Q: How does a small protein grip a surface of greasy helical side chains with charges scattered among them? The target is the TrmB N-terminal domain-containing protein from Thermocladium, and the binder has two helices and 63 residues.

Target: MWVRNMSSPHPWVMMNIEELRRKWAILMPLLDDEELKLLNAVICNEGSTMYRLSRITGLAISSTYKKTSSLAQRGLVEIVRLGKFSACRTTIRGLLTCFARGCTDDGYILGRVASMLRSSHIDVDTRAELLVLLSTAADYCLGMGVNNVRQPRDLVLSIIGGVMEGRTMVNGSQKRLVLGIIRSIEKELLGAP

Starting binder: MTDKEFWSKLKPIIKKLLRLIRKYVDLSSDPDASEEEKQAAFINIVITVIELILLEIEYERSQ

Computed backbone of the complex, before any changes:
Amino acid sequence: MWVRNMSSPHPWVMMNIEELRRKWAILMPLLDDEELKLLNAVICNEGSTMYRLSRITGLAISSTYKKTSSLAQRGLVEIVRLGKFSACRTTIRGLLTCFARGCTDDGYILGRVASMLRSSHIDVDTRAELLVLLSTAADYCLGMGVNNVRQPRDLVLSIIGGVMEGRTMVNGSQKRLVLGIIRSIEKELLGAP
Amino acid sequence: MTDKEFWSKLKPIIKKLLRLIRKYVDLSSDPDASEEEKQAAFINIVITVIELILLEIEYERSQ
């Protein structure tokens, strides 16, 4: 049986995005208003030169260079030499920081994270930050109670929580438990035998 | 987005996610599996969870 969510005919429990943001923000660097403006400008205008970023943000060119270099030193943007000019691209860490600080649309940012994950090498620090995001979602699901693993979302988030705790091996009992829950969800949700 | 449309988009994501978790559990219980294989399976789970969150955001905004 599906857990109903308010007046929706589908009993799917919606994720608490603000709780995710709050827990994620603990891991992200604090940025001043000008740094946030620059980060947002880079994210929304990939490949912009320092001159273009200065015009977009309204910051003086010297401040733009200084603040962008500071963001690059923290791994939030990447400065790429294009002949005589320097251009800026975002990083996954920059996208995650923007999500944590609410600098632009959440759907856009998370879509960009997914896109970069498909095409980019993931360093250890970015992996840890992704683990926090998924752990926060898992904690939300587990806070609903262990006996409420009757929805695909709850199982998924609970399993991901276990993975995010850094486990590299799954013993036979854990494997049997997980596969049994998956089969139960397939029967109830997907109509499998 | 209607509730019917939401459900029709949610089911494939859930199917994919359950398949990826099976793969990760199999790799994580296999002492011969490489760390690269396990990391790739983990990243695919993360991407699919983000797809789920994006669908939920889209649905919430349409209400």

A: It has to bury nonpolar side chains that fit, without stranding a charge away from water. All structures and binding effects here are computed, not measured, and may be mistaken. Each variant mutates the current lead, initially the starting binder, and is compared with it.

Q: Is I50G+I53Q likely to hurt the interaction?

A: Yes, it likely hurts it badly, and no reliable complex emerges. On the binder's second helix, Ile50 rests against the target's Leu110, Val113 and Ala114, and Ile53 against its Met15 and Leu110. Glycine removes a side chain and glutamine adds a polar one, so both plausibly spoil this greasy patch.

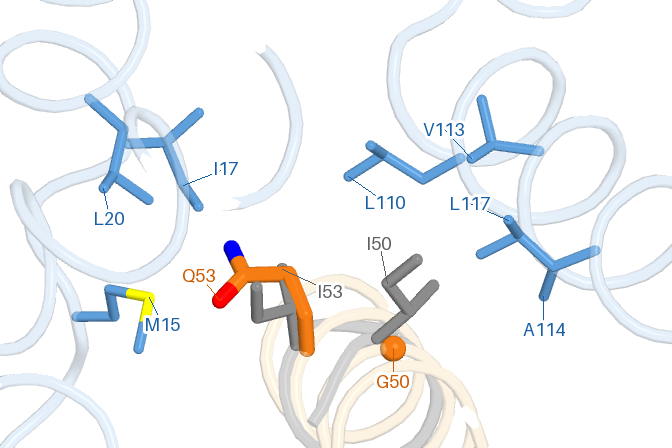
I50G and I53Q laid onto the earlier design's pose near target Met15, Leu110, Val113 and Ala114, with old side chains gray, new ones orange and target residues blue. In every panel, a dashed line is a polar contact in that particular model; only those that persist from model to model count as bonds in the text.

Q: After Q39H+V49A, does the binder bind more or less avidly?

A: Far less avidly, the prediction suggests, with no dependable placement. Both sit on the second helix, where Gln39 only grazes the target's Arg127 and Val49 meets its Leu134. Alanine may leave a gap, but the histidine's share is unknown.

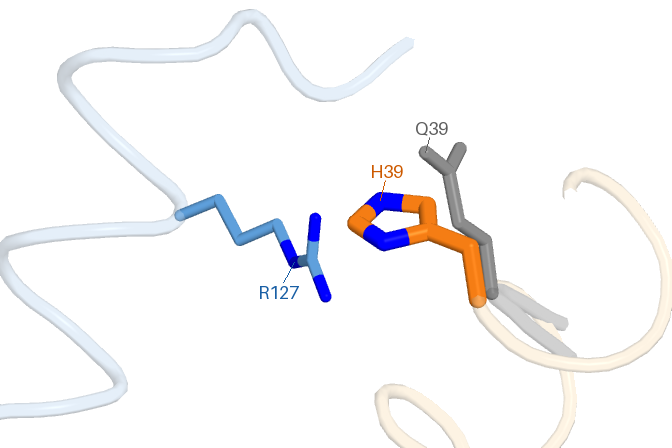
Q39H laid onto the earlier design's pose beside target Arg127.

Q: Does R22K+S28A weaken the interaction?

A: No, it is predicted to be essentially unaffected, and the lead stays. On the first helix, lysine keeps Arg22's salt bridge to the target's Glu186 and its contacts with Leu179 and Ile182. Ala28, like serine, touches the target's Val170 and hydrogen-bonds to it backbone to backbone, which needs no hydroxyl.

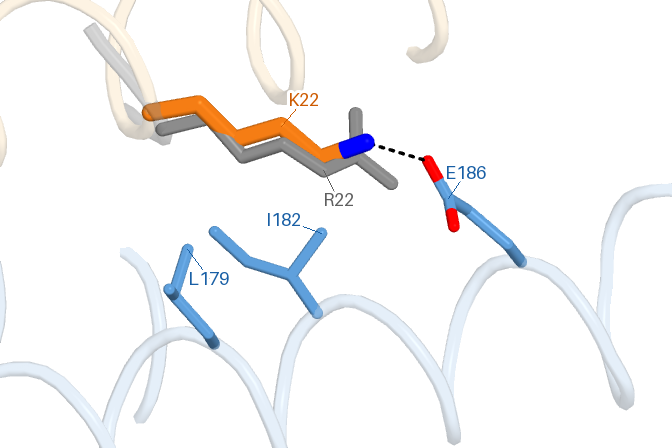
R22K with target Leu179, Ile182 and Glu186.

Q: Is I14R+L54F a stronger binder than the current lead, or a weaker one?

A: A much weaker one in the prediction, which finds no convincing complex. Ile14, on the first helix, lies against the target's Trp12 and Leu189, an awkward place for a charge. Leu54, on the second, covers its Gly107 and Leu110, where a rigid ring may fit poorly.

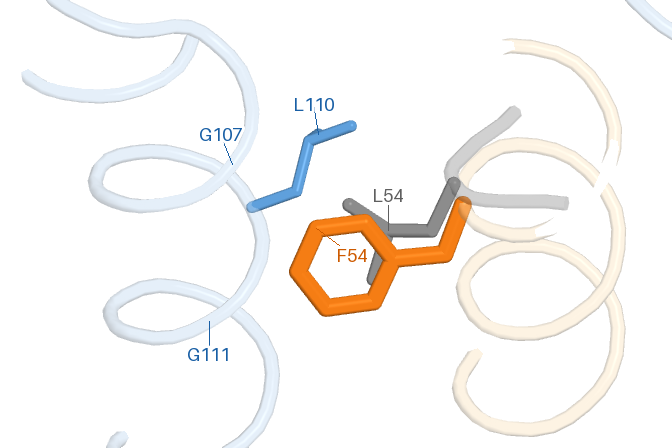
L54F with target Gly107, Leu110 and Gly111.

Q: Is K15I+V46E likely to gain or lose affinity?

A: Likely to lose a great deal, and its position on the target becomes uncertain. The binder's Lys15 leans on the target's Leu190, and Val46 on its Leu130. Burying glutamate against leucine is the more obvious chemical cost, though the pair is not separated.

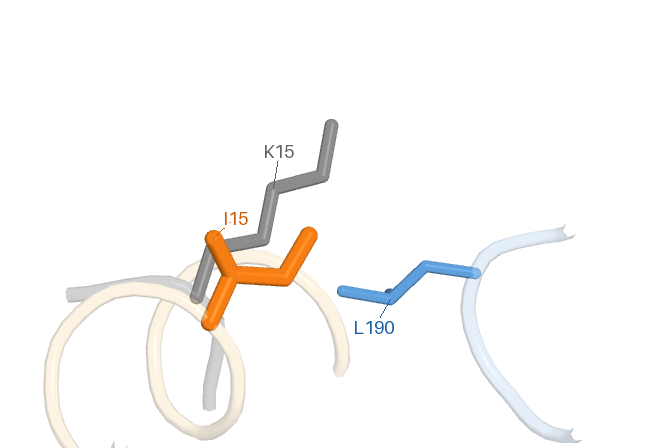
K15I laid onto the earlier design's pose beside target Leu190.

Q: Would K38N+I50R hurt the interaction?

A: Yes, it is expected to hurt severely, leaving no trustworthy arrangement. The binder's Lys38 hydrogen-bonds to the backbone of the target's Thr168, which shorter asparagine may not reach. Arginine would bring bulk and charge into the nonpolar site that Ile50 fills.

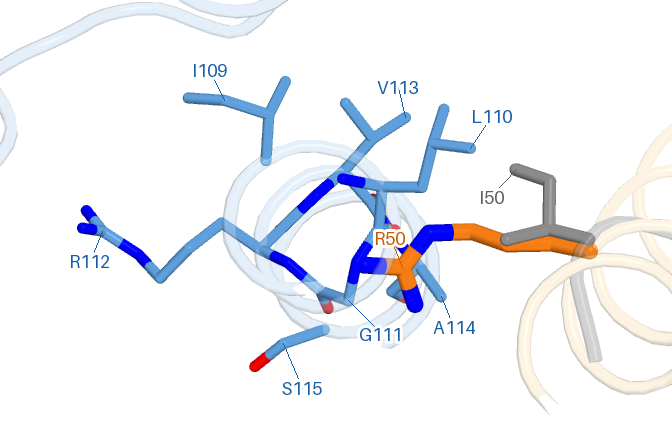
I50R laid onto the earlier design's pose among target Leu110, Val113 and Ala114.

Q: Does W7E+I43V bind more or less avidly?

A: More avidly, by prediction, and it becomes the current lead. Trp7, early in the first helix, touched the target's His10 and Leu189; glutamate instead contacts and hydrogen-bonds to its Trp12. Val43 keeps the target's Leu117 but lets go of Ile122. Elsewhere, binder Lys11, Ile50 and Leu52 pick up target Trp12, Leu133 and Met15 respectively, while Val49 loses Leu134. The new bond or the resettled packing could explain the gain.

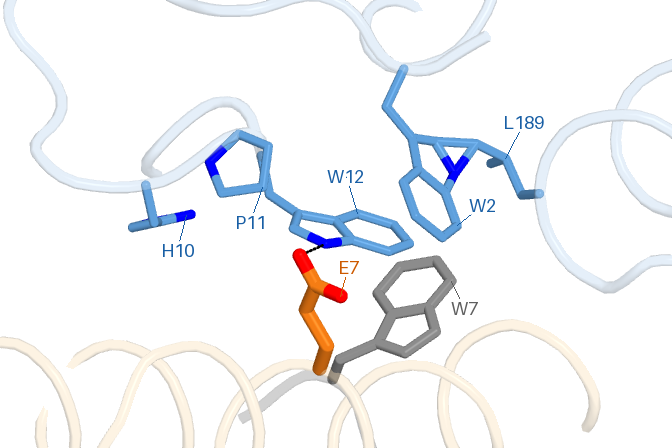
W7E with target His10, Trp12 and Leu189.

Q: Does I21L+E35R weaken the interaction?

A: Yes, it weakens the modelled interaction, so neither is kept. The binder's Ile21 sits against the target's Ile182, which leucine only brushes. Glu35 has no steady partner, but arginine there lands near the target's Arg127. Looser packing and repulsion between like charges may both contribute.

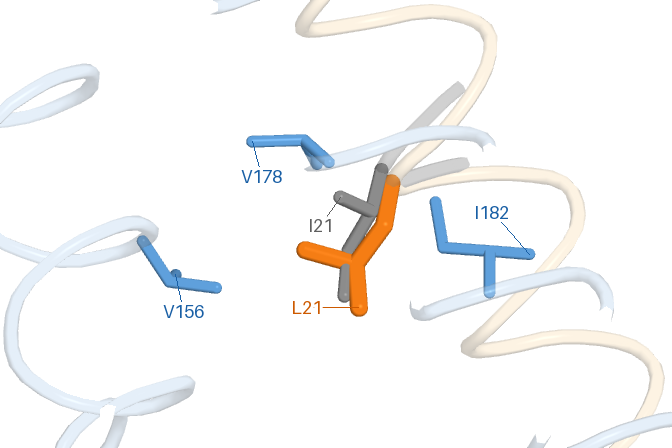
I21L with target Val156, Val178 and Ile182.

Q: Which describes S29M+I50L+L52K+E56W, a stronger binder or a weaker one?

A: A far weaker one, as computed, without a credible bound position. In the lead, Ser29 touches target Val170, and Ile50 fills its site, now including Leu133. Leu52 meets target Met15 and Tyr140, while Glu56 touches Met14 and Met15 and hydrogen-bonds to Tyr140. Leucine's different branching, lysine's charge or the larger side chains could each disturb the fit.

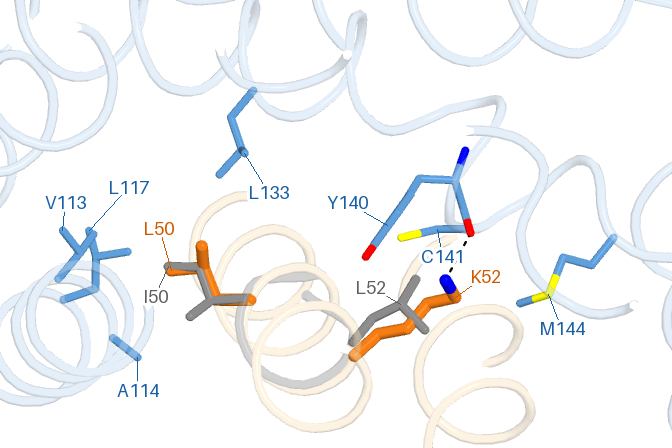
I50L and L52K with target Val113, Ala114, Leu133 and Tyr140.

Q: Should S28A+E56H gain or lose affinity?

A: Likely neither; predicted affinity holds, and the lead is unchanged. Ala28 preserves the backbone bond to the target's Val170. His56, late in the second helix, keeps target Met14 and Met15 and adds Cys141, but gives up the bond to Tyr140. Binder Val49 regains target Leu134, while Glu51 loses its salt bridge to target Arg118. These and other shifts may cancel.

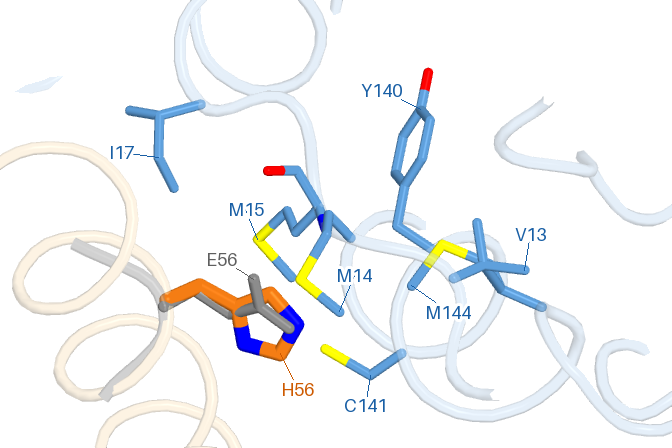
E56H with target Met14, Met15, Tyr140 and Cys141.

Q: Is R22E+S29D likely to do harm?

A: Yes, it likely hurts binding and is dropped. Glu22 trades the salt bridge with the target's Glu186 for one with Arg183, and loses Ile182. Asp29 only skims the target's Val170 and Lys175, and neighbouring Ser28 loses its backbone bond to Val170. The replacement salt bridge apparently cannot offset this loosening.

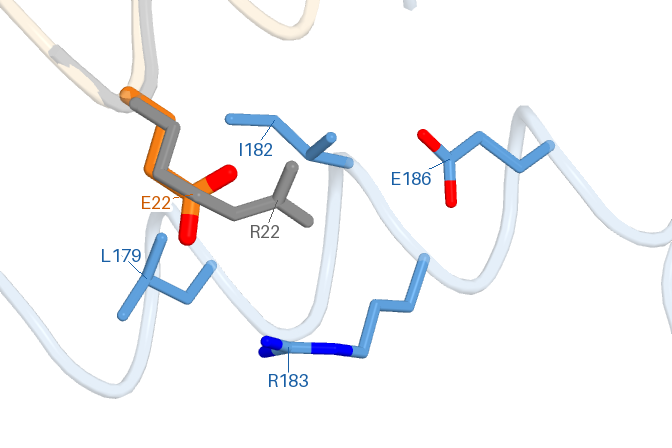
R22E with target Leu179, Ile182, Arg183 and Glu186.

Q: After D3E+P31I+E51M+I53P, is binding more or less avid?

A: Less avid, the model suggests, so the lead stands. Position 3 loses the target's His10, position 31 in the binder's loop loses Met169, and position 51 loses the salt bridge to Arg118. Pro53 still touches target Leu110, though proline tends to strain a helix. No single cause is isolated.

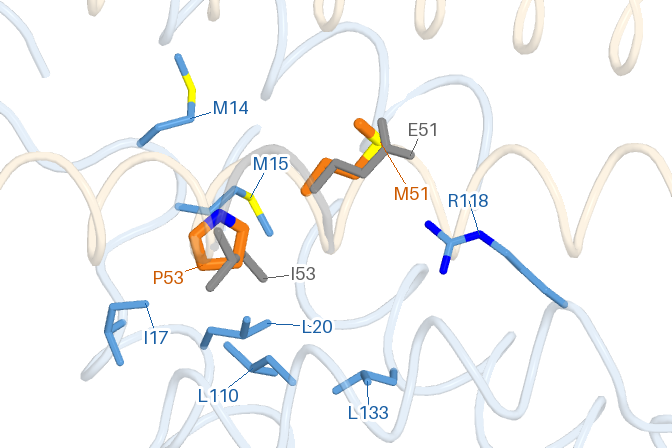
I53P and E51M with target Met15, Leu110 and Arg118.

Q: Does L18W+V25G weaken the interaction?

A: Yes, greatly in the prediction, and no settled complex remains. On the first helix, Leu18 nestles against the target's Ile182 and Ile185, and Val25 against its Lys175 and Val178. Tryptophan may crowd one site, while glycine empties the other and makes the helix more flexible.

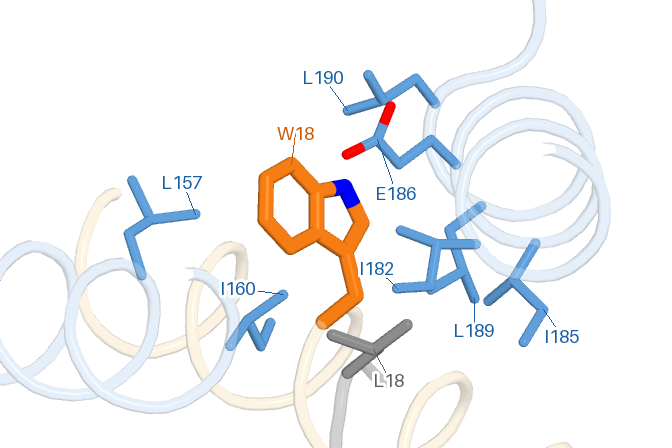
L18W with target Ile182, Ile185 and Leu189.

Q: Is L10N+Y24F stronger or weaker than the current lead?

A: A stronger binder by prediction, and both mutations carry forward. On the first helix, Asn10 has only a glancing contact with the target's Trp12, which leucine rested on. Phe24 keeps tyrosine's contacts with target Ile160 and Val163 and adds Met164. Binder Phe42 also reaches target Ile160, although Leu52 loses Met15 and Tyr140. Closer aromatic packing may help, but the contacts do not settle which mutation matters.

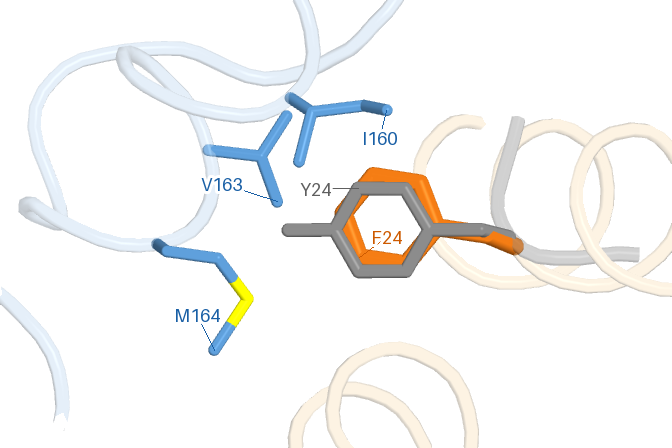
Y24F with target Ile160, Val163 and Met164.

Q: Is V46L+L54F likely to gain or lose affinity?

A: Likely to lose heavily, and it is discarded. Leu46 adds the target's Leu133 and Leu134 to Leu117 and Leu130, and Phe54 adds Gly111 to Gly107 and Leu110. Yet binder Glu51 loses its salt bridge to target Arg118, and Ile57 loses Asp106. The larger side chains may prop the second helix out of position. Both variants containing L54F fare badly, though it never appears alone.

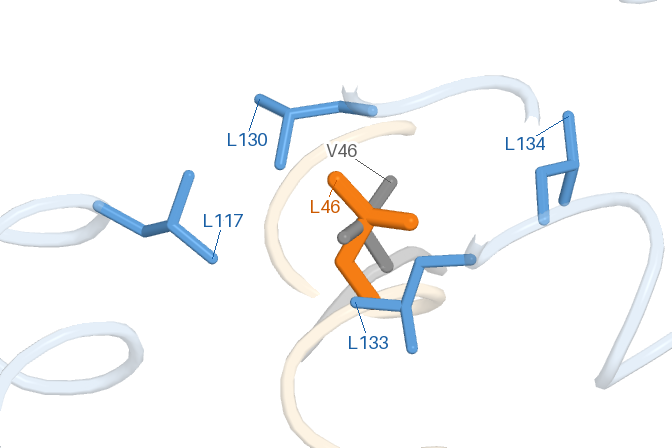
V46L with target Leu117, Leu130, Leu133 and Leu134.

Q: Would F24Y+S28A+E56H+I57M hurt the interaction?

A: No, it is predicted to help, and it becomes the current lead. The restored Tyr24 keeps target Ile160, Val163 and Met164, so that packing does not require phenylalanine. Ala28 retains the backbone bond to target Val170, and Met57 touches target Ile17 and Asp106 as isoleucine did. Where Glu56 made only fleeting contacts, His56 settles against target Met14, Met15 and Tyr140 and hydrogen-bonds to the Met15 backbone. Binder Asn10 gains a bond to Tyr140, while Glu51 loses Arg118. Firmer anchoring here is a plausible cause, but S28A+E56H was neutral earlier, so any benefit may depend on the accompanying mutations.

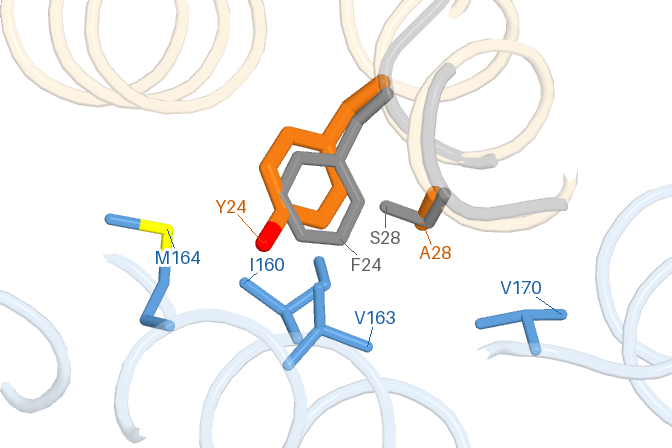
F24Y and S28A with target Ile160, Val163, Met164 and Val170.

Q: Which design comes out best overall?

A: That last variant, which carries W7E+L10N+S28A+I43V+E56H+I57M relative to the start. It is predicted to bind far better than the starting binder, with a confidently modelled interface.

Final binder: MTDKEFESKNKPIIKKLLRLIRKYVDLASDPDASEEEKQAAFVNIVITVIELILLHMEYERSQ

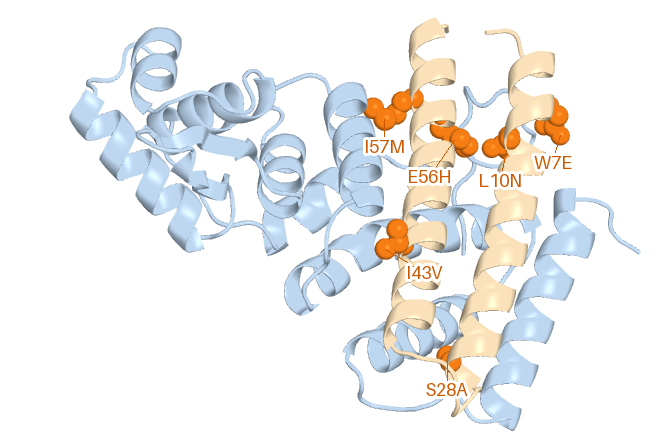
The final complex, with the target pale blue, the binder pale orange and side chains that differ from the start as orange spheres.

Q: What does this target want from a binder?

A: The predictions favor closely fitted nonpolar side chains on both helices. On the second, Phe42, Val46, Val49, Ile50, Ile53 and Leu54 cover the target surface around Leu110, Leu117, Leu130 and Leu133, with valine sufficient at 43. On the first, Ile14, Leu18, Ile21 and Val25 follow the target helix bearing Val178, Ile182 and Leu190, and an aromatic ring at 24 meets its Ile160, Val163 and Met164.

Around that core, they favor a positive side chain at 22 facing target Glu186, and serine or alanine at 28 with its backbone bonded to target Val170. Polar residues are accommodated at 7, 10 and 56, near the target's Trp12, Met15 and Tyr140.

They disfavor charges or glycine in the core, extra bulk at 18, 46 and 54, replacing Ile50, and a positive charge near target Arg127. Because every variant combines mutations, these preferences are inferences about individual positions.